The surface this antibody Fv covers, on a DUF5655 domain-containing protein from Eubacteriales, is a set of strands bearing aromatic and aliphatic side chains, bordered by lysine-rich loops and short stretches of helix.

Target: MMDTNGEIEQYLDKYSDEIREMFMEIRKTVVEAGLDRVEERMWAKLPSYYVNERFVRVIPFKDHINIEASTLVKFANDLTQYKITPKGMLQIYTSQQIPKEILALVFKETFFG

Starting binder: VH: EVQLQESGPSLVKPSQTLSLTCSVTGDSNDLDLFSWIRKFPGNKLEYMGYINDDNDALYHPSLKSRISITRDTSKNQHYLQLSSVTTEDTATYYCANYQLDYWGEGTLVTVSA VL: DIVLTQSPATLSVTPGDSVSLSCRASQSIGSALHWYQQKSHESPRLLIKYAKYPFSGIPSRFSGSGSGTDFTLSINSVETEDFGMYFCQQGQQGSLTFGGGTKLEIK

In silico complex, binder last:
């Protein structure tokens, strides 16, 4: 069970409601994929989610959210409408749908694969 | 394609402040996180710090008292200031994005009397 | 801080040789270890991310392995364009850190 909310909520105050809603939906997907073993930390001032030494980062911006997960590249063929950076950072803009089903697979693979 | 270019003086005297500029061109992703790295003589790399899209910076603890990283989003530029330099700060300085996928060409700064 | 120790410091080879470069972390970092190449007068280039995943466009002769504290970059049949410095880097926690580097040079 993740045990932080006030720190993340304060961190999110500077973002639009739309970004905050997207962030909270992605965060829920991360926590569910981690089977209540997820620890939420602010690493380098970036929201980070750990199961032991395995991690996912969810990084909000003014008009998109970046997701860092080591196994994103394995799922690139399922994410062709999204931009993925060289090191495996997925970018989801506010104009796009969140690919929750694919993300759940990515997060499970990152945490436990 | 993103291109990064460092600029600034190549020679700085001890006790002065080193000031460098990183200019970003090509891909206009001005919402990225940006880092500064240096390579010492002898090929040792040191991660110095980064800055996010909201002027919130994180610094390597060994540099925290002397370093400032700032940005001007309207110019697509980031700045490094390192105060009270010594000959030990002689290095090639690079700017890069947060994940270190894209690096500038690097600029050699020599600290010498 | 997590210390990354690379060995050997210098590796002298003939083109066509196969080599392995070592990176050891002072504590477990899972698979959060990345490999970079830096040729003379160039900036570092990402080769392998997360211990074992080659970046797009990297020749197949490069591969990575390891987890926890011990990591290896392998180059099968070294080509003349491969000579230069190789660095490992971690961003799992704490400050981002680099290894001391391995110089791959022509014998």
């Amino acid at each position: 069970m993740m045990d932080t909310n006030g720190e993340i909520e304060q961190y999110l105050d500077k973002y639009s409601d739309e970004i905050r809603e997207m962030f909270m939906e992605i965060r829920k997907t991360v926590v569910e994929a981690g089977l209540d073993r997820v620890e939420e930390r602010m690493w380098a001032k970036l929201p980070s989610y750990y199961v032991n030494e395995r991690f996912v980062r969810v990084i909000p911006f003014k008009d998109h959210i970046n997701i860092e997960a080591s196994t994103l590249v394995k799922f690139a063929n399922d994410l062709t409408q999204y931009k993925i950076t060289p090191k495996g950072m997925l970018q989801i803009y506010t104009s796009q749908q969140i690919p929750k089903e694919i993300l759940a697979l990515v997060f499970k693979e990152t945490f436990f694969g | 394609e993103v291109q990064l270019q460092e600029s600034g003086p190549s020679l700085v005297k001890p006790s002065q402040t080193l000031s460098l500029t990183c200019s970003v061109t090509g891909d206009s992703n001005d919402l990225d996180l940006f880092s500064w790295i240096r390579k010492f003589p002898g090929n040792k790399l040191e991660y110095m710090g980064y800055i996010n899209d909201d002027n919130d910076a994180l610094y390597h603890p060994s540099l925290k008292s002397r370093i400032s990283i700032t940005r001007d989003t309207s110019k697509n530029q980031h700045y490094l200031q390192l105060s009270s330099v010594t000959t030990e700060d002689t290095a090639t300085y690079y700017c890069a994005n947060y994940q270190l996928d894209y690096w500038g060409e690097g600029t050699l700064v020599t600290v010498s009397a | 801080d997590i210390v990354l120790t690379q060995s050997p410091a210098t590796l002298s080879v003939t083109p066509g040789d196969s080599v392995s470069l070592s990176c050891r972390a002072s504590q477990s970092i899972g698979s959060a270890l990345h490999w970079y190449q830096q040729k003379s007068h160039e900036s570092p280039r990402l080769l392998i991310k997360y211990a074992k995943y080659p970046f797009s466009g990297i020749p197949s002769r490069f591969s990575g392995s390891g987890s926890g504290t011990d990591f290896t970059l392998s180059i099968n049949s070294v080509e003349t364009e491969d000579f230069g410095m190789y660095f490992c880097q971690q961003g799992q926690q704490g400050s981002l850190t680099f290894g001391g580097g391995t110089k791959l040079e022509i014998k």

The structures and all effects on binding are a prediction model's educated guesses, not measurements. Numbering is sequential along each chain. Binder residues carry HC or LC for heavy or light chain, and unlabelled residues are the target's. Each variant is built on the incumbent, the best design so far.

The first variant combines HC L31G, HC Y102S and LC Y50K. HC Leu31 rests on His64, HC Tyr102 on Pro86, and LC Tyr50 hydrogen-bonds to Glu68 beside Ser70. Predicted affinity falls sharply. The model cannot place this binder reliably, so there are no new contacts to read; changing several contact residues together may remove too much support.

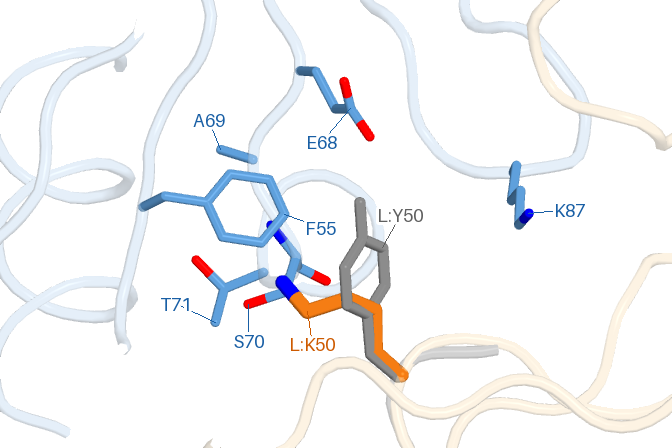
LC Y50K near Glu68, Ser70 and Lys87, with the variant laid onto the earlier pose (old side chain gray, new orange, target residues blue). Each close-up shows one of several predicted models, with close polar atoms joined by dashes; the text counts only contacts that most of the models share.

Next come HC L58Y in CDR-H2, where leucine touches Ala44, and HC L100E in CDR-H3, where it has no stable partner. Modelled binding improves, and both are kept. HC Tyr58 spans Ala44 and Lys45, while HC Glu100 meets Thr85 and Pro86. Either added contact could be responsible.

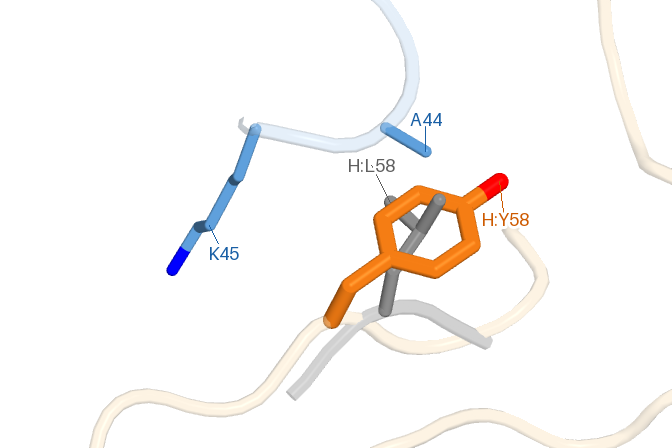
HC L58Y beside Ala44 and Lys45.

HC Y50E and HC D53E alter a tyrosine that covers Ala44 and Leu46 and an aspartate that lies against Phe61, each also bonded to target backbone. The computed result is much weaker binding. HC Glu50 only grazes Ala44, and HC Glu53 keeps Phe61 but loses the bond to Lys62. A carboxylate is probably a poor replacement for a ring on that nonpolar patch.

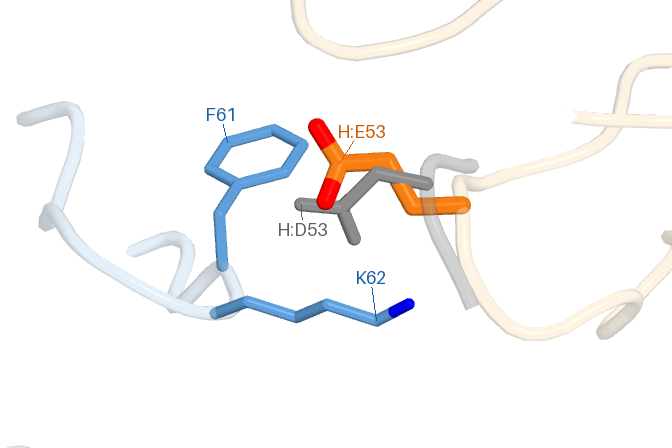
HC D53E with Phe61 and Lys62.

HC D32L replaces a CDR-H1 aspartate that just brushes Phe61 and Gln91, and HC Y58F removes the hydroxyl from the ring over Ala44 and Lys45. This variant is predicted to trail the incumbent by a wide margin. HC Leu32 reaches Phe61, but HC Leu33 and HC Asp53 lose it, and HC Phe58 no longer touches Lys45.

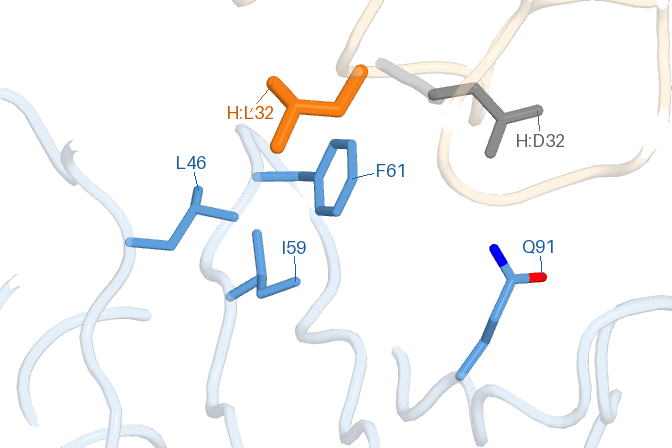
HC D32L among Leu46, Ile59, Phe61 and Gln91.

With HC D32L alone, again replacing that lightly engaged aspartate, expected affinity drops, though less steeply. The leucine contacts Phe61 while HC Asp53 loses both Phe61 and Lys62, suggesting that it displaces a useful neighbour. The gap between these two variants also implies that the HC Tyr58 hydroxyl helps.

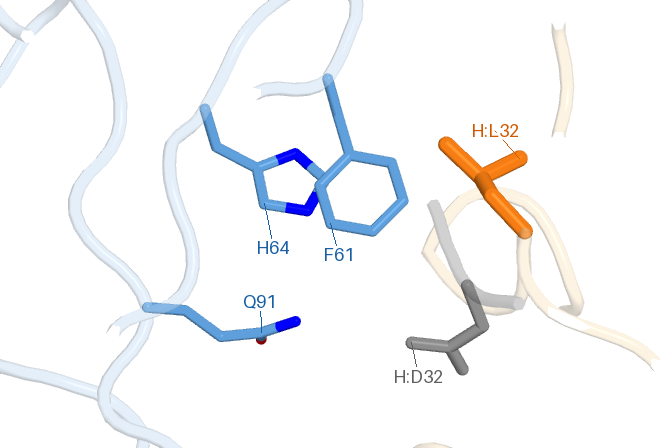
HC D32L near Phe61, His64 and Gln91.

On the light chain, LC A32G removes a methyl group resting on Phe55, and LC Y53W enlarges the ring lying on Val73 and Lys74. Modelled binding deteriorates. The glycine has no steady contact and the tryptophan retains only Lys74, so both appear to give up nonpolar packing.

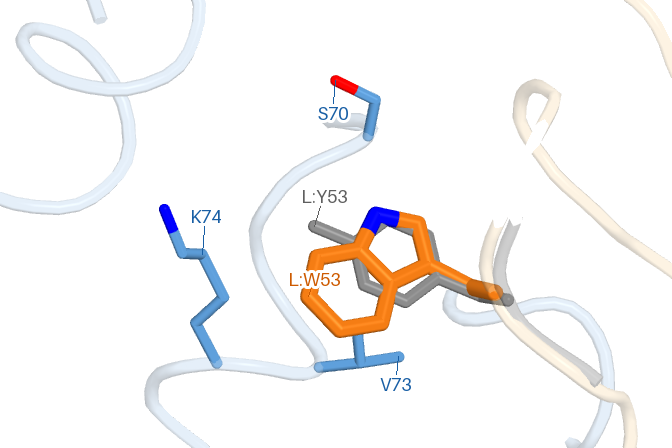
LC Y53W by Ser70, Val73 and Lys74.

HC D53H swaps the aspartate at Phe61 and the Lys62 backbone for an imidazole. The calculation gives weaker binding. The histidine bonds to Tyr15 and the Pro60 backbone, but the pose shifts and HC Tyr50 loses its Ala44 hydrogen bond and Leu46 packing. The new bonds apparently do not repay that disturbance.

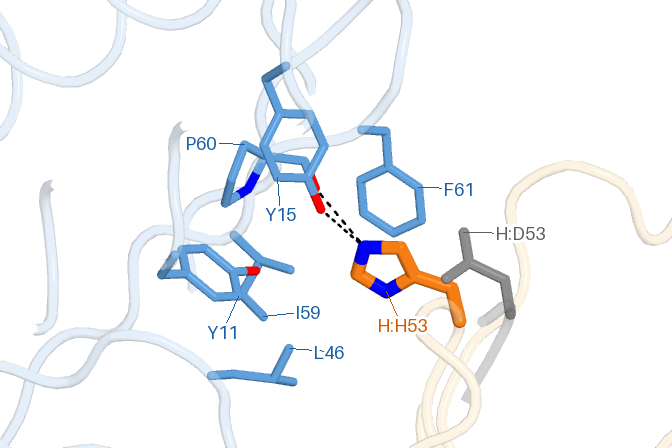
HC D53H near Tyr15, Pro60 and Phe61, with the old binder laid onto the new pose.

LC G91D adds a side chain in CDR-L3, where glycine offers only a backbone hydrogen bond to Arg57. This variant is predicted to outperform the incumbent and takes its place. The aspartate preserves that bond and packs against Trp43, while HC Asp54 gains a salt bridge to Lys62. Filling space beside Trp43 plausibly outweighs having the like charge of Glu68 nearby.

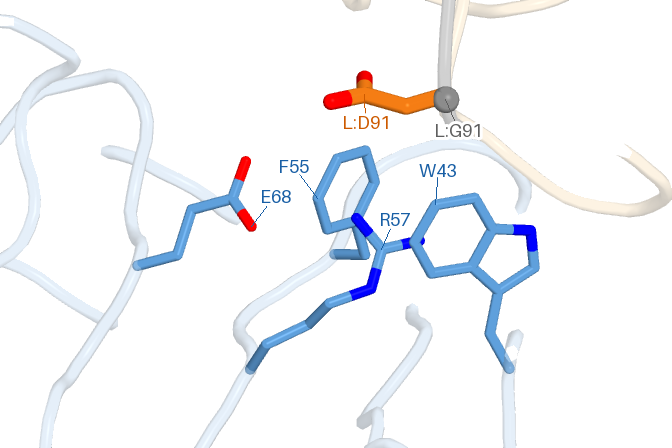
LC G91D with Trp43, Phe55, Arg57 and Glu68.

In the new incumbent, HC Asp32 lies against Phe61 and hydrogen-bonds to His64, Asn66 and Gln91. With HC D32G, predicted affinity falls. Glycine scarcely reaches Phe61, and the bridge from HC Asp54 to Lys62 also goes. Losing the polar network is the likely cost.

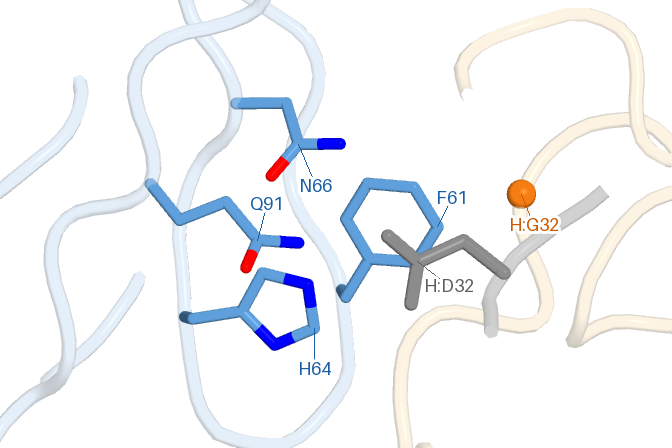
HC D32G facing Phe61, His64, Asn66 and Gln91.

HC D32N turns the same carboxylate into an amide, while HC D53Y replaces the aspartate at Phe61 and Lys62. Modelled binding declines. HC Tyr53 keeps the backbone bond and adds packing on Tyr15, but HC Asn32 makes none of the aspartate's hydrogen bonds, and HC Asp54 leaves Lys62. Similar shape may not be enough at HC 32, though the tyrosine could share the blame.

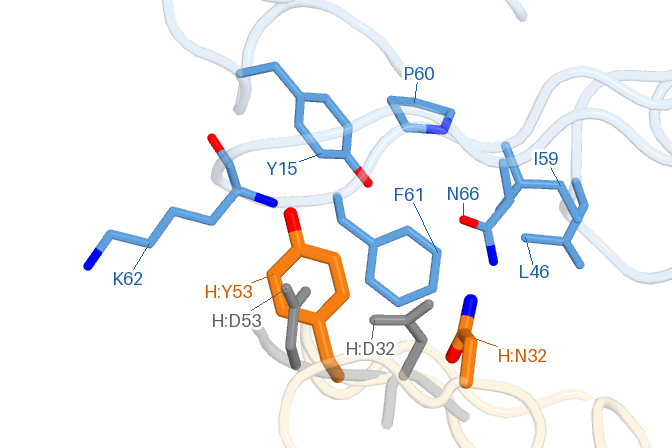
HC D53Y and HC D32N near Tyr15, Phe61, Lys62 and Asn66.

HC L31N changes a leucine that by now has no steady contact, and LC L96W enlarges one touching Trp43. Tighter binding is computed, and both carry forward. HC Asn31 meets His64, and the indole spreads across Trp43, Ala44 and Leu46. Broader hydrophobic coverage is an attractive explanation, but neither substitution is tested alone.

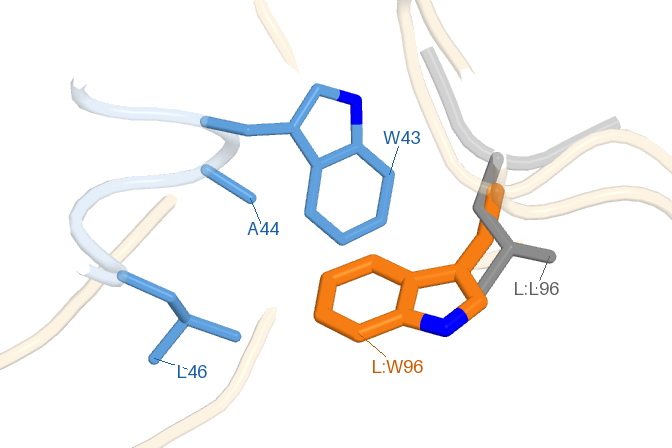
LC L96W against Trp43, Ala44 and Leu46.

LC S28A and LC Y50F remove hydroxyls bonded to Glu53 and Glu68 respectively, and LC D91Y replaces the aspartate at Trp43 and Arg57. The variant roughly matches the incumbent in predicted binding and is not adopted. LC Ala28 barely reaches Glu53, LC Phe50 adds contact with Phe55, and LC Tyr91 supplies its own hydrogen bond to Glu68 while keeping Trp43. Gains and losses may cancel.

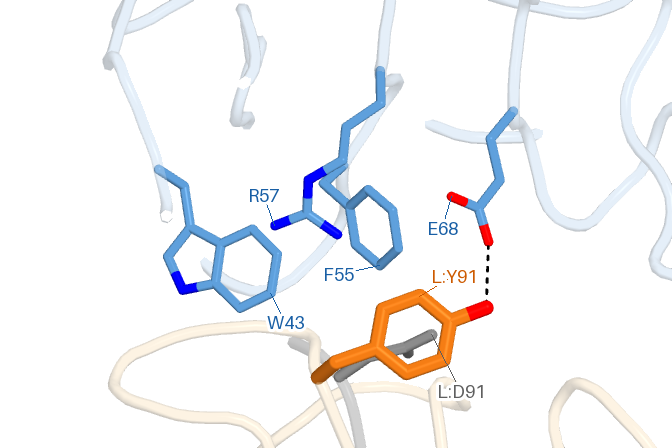
LC D91Y among Trp43, Phe55, Arg57 and Glu68.

LC S95K lengthens a residue that only skims Trp43. Expected affinity holds steady, so serine stays. The lysine is just as peripheral, which probably explains the indifference.

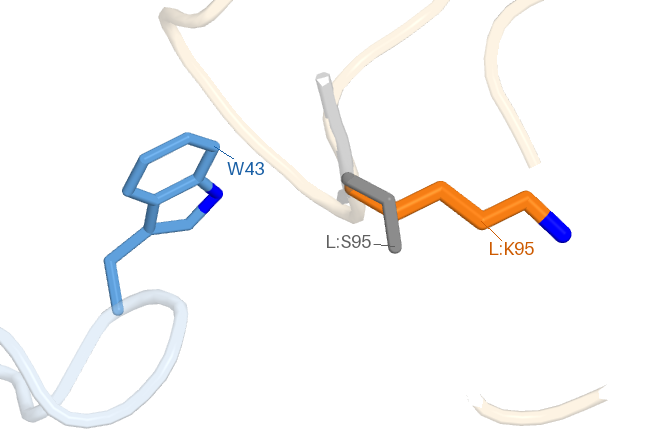
LC S95K near Trp43.

HC D53Y returns at the Phe61 and Lys62 site, now with HC Q99S, where glutamine bonds to Asn66 and, through its backbone, to Thr85 and Lys87. Modelled binding deteriorates greatly. HC Tyr53 moves to Tyr11 and Leu46, and HC Ser99 holds Thr85 and touches Met89 but loses Asn66 and Lys87. Two attachment points seem to loosen together.

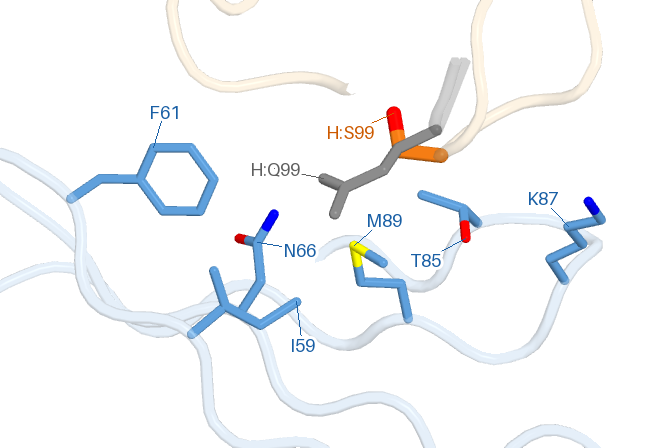
HC Q99S near Asn66, Thr85, Lys87 and Met89.

HC D54W, HC Y58R and HC D101E change, in order, a salt bridge partner of Lys62, the ring on Ala44 and Lys45, and an aspartate touching Lys87. Computed binding is far weaker. The tryptophan contacts Lys14, Tyr15 and Lys62, and the other two keep their neighbours, but HC Gln99 loses its Thr85 bond. Removing an acid and adding a base among lysines is likely unfavorable.

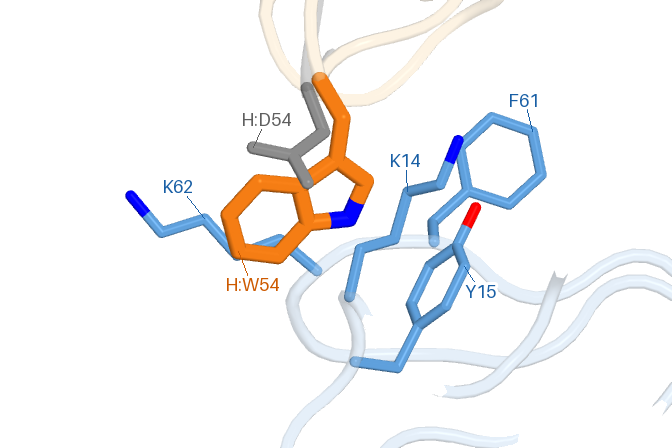
HC D54W beside Lys14, Tyr15, Phe61 and Lys62.

HC Y58N and LC Y53L replace the rings resting on Ala44 and Lys45 and on Val73. This variant is predicted to fall well short of the incumbent. HC Asn58 finds no stable partner, LC Leu53 touches Ser70 instead, and the pose shifts. The smaller side chains presumably cannot brace these edges of the site.

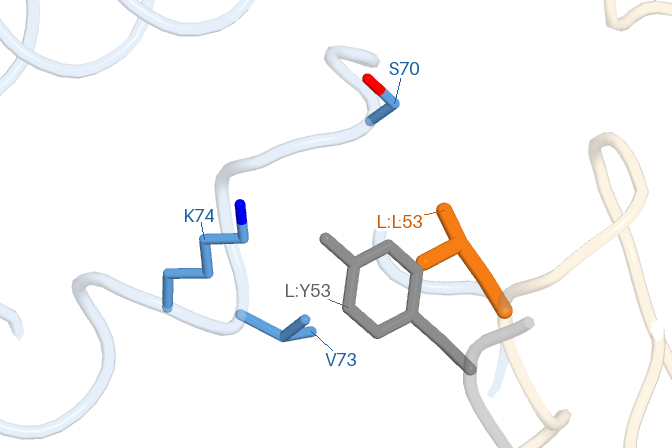
LC Y53L by Ser70, Val73 and Lys74.

HC N31D puts a charge on the residue touching His64. Predicted affinity is about the same, and asparagine is retained. The aspartate keeps His64 and sits near Asp63, apparently without much penalty.

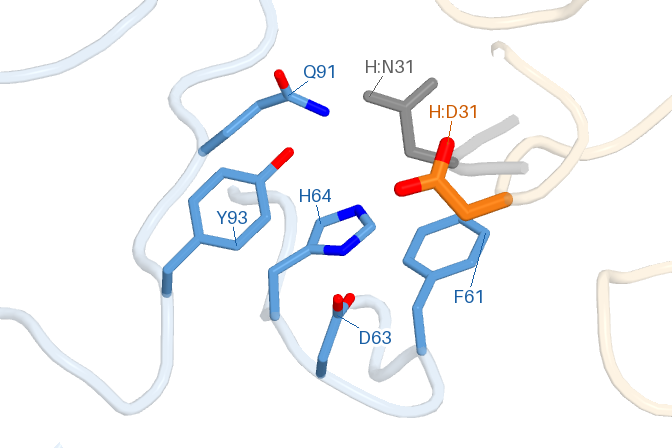
HC N31D near Phe61, Asp63 and His64.

HC L33M replaces a leucine on Leu46 and Phe61, HC Y98L a tyrosine on Met89 with a backbone bond to Lys87, and HC Q99D the glutamine bonded to Asn66, Thr85 and Lys87. Modelled binding improves, and all three are kept. HC Met33 holds Phe61, HC Leu98 barely meets Lys87, and HC Asp99 preserves the backbone bonds while taking over Met89. Lys87 gains contacts with LC His34 and LC Gln89 and a salt bridge to LC Asp91. A slimmer CDR-H3 may let that lysine settle against the light chain, though no single substitution can be credited.

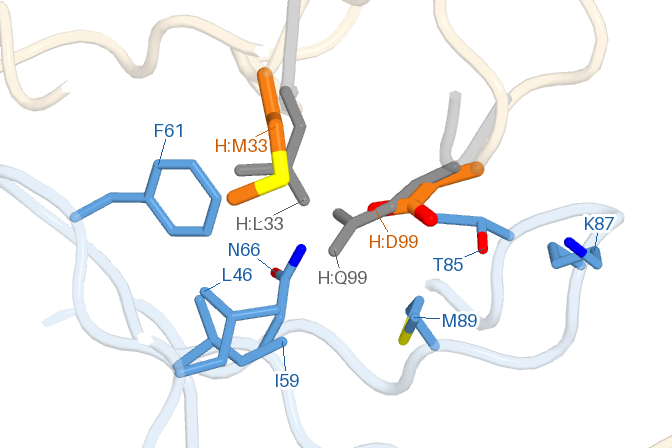
HC Q99D and HC L33M near Leu46, Phe61, Thr85, Lys87 and Met89.

This design is the overall best, with far better predicted binding than the start. It carries HC L31N, L33M, L58Y, Y98L, Q99D and L100E, plus LC G91D and L96W.

Final binder: VH: EVQLQESGPSLVKPSQTLSLTCSVTGDSNDNDMFSWIRKFPGNKLEYMGYINDDNDAYYHPSLKSRISITRDTSKNQHYLQLSSVTTEDTATYYCANLDEDYWGEGTLVTVSA VL: DIVLTQSPATLSVTPGDSVSLSCRASQSIGSALHWYQQKSHESPRLLIKYAKYPFSGIPSRFSGSGSGTDFTLSINSVETEDFGMYFCQQDQQGSWTFGGGTKLEIK

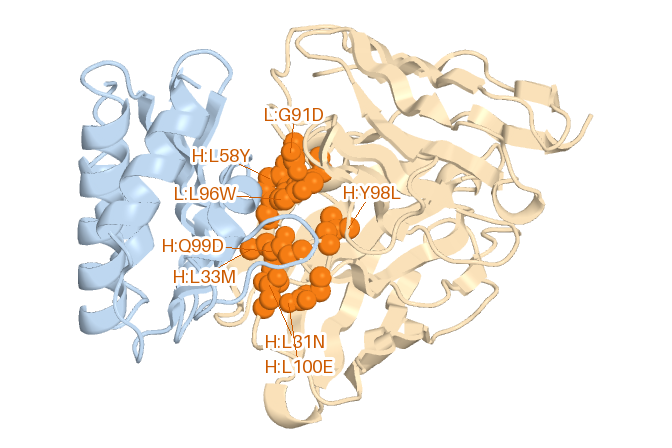
The whole final complex, with the target pale blue, the binder pale orange and side chains that differ from the start as orange spheres.

For this target, the predictions favor aromatic cover over the patch from Trp43 to Leu46, supplied by HC Tyr50, HC Tyr58 and LC Trp96, with LC Tyr53 on Val73 and Lys74. They favor a polar pocket for Lys87, formed by LC His34, Tyr36, Gln89 and Asp91, alongside backbone bonds from HC 99. LC 91 does better with a side chain against Trp43, and tyrosine appears workable there too. Acids suit the lysine border, as with HC Asp54 and HC Asp56 near Lys14 and Lys45, and HC Glu100 at Lys83.

They also favor keeping aspartate at HC 32 and HC 53, since every variant replacing either does worse, even though HC Asp32 has no steady contact in the final model. LC 95 and HC 31 tolerate the charges tried. The things to avoid are stripping the contact tyrosines of their rings, crowding Phe61, and bringing positive charge toward the lysines.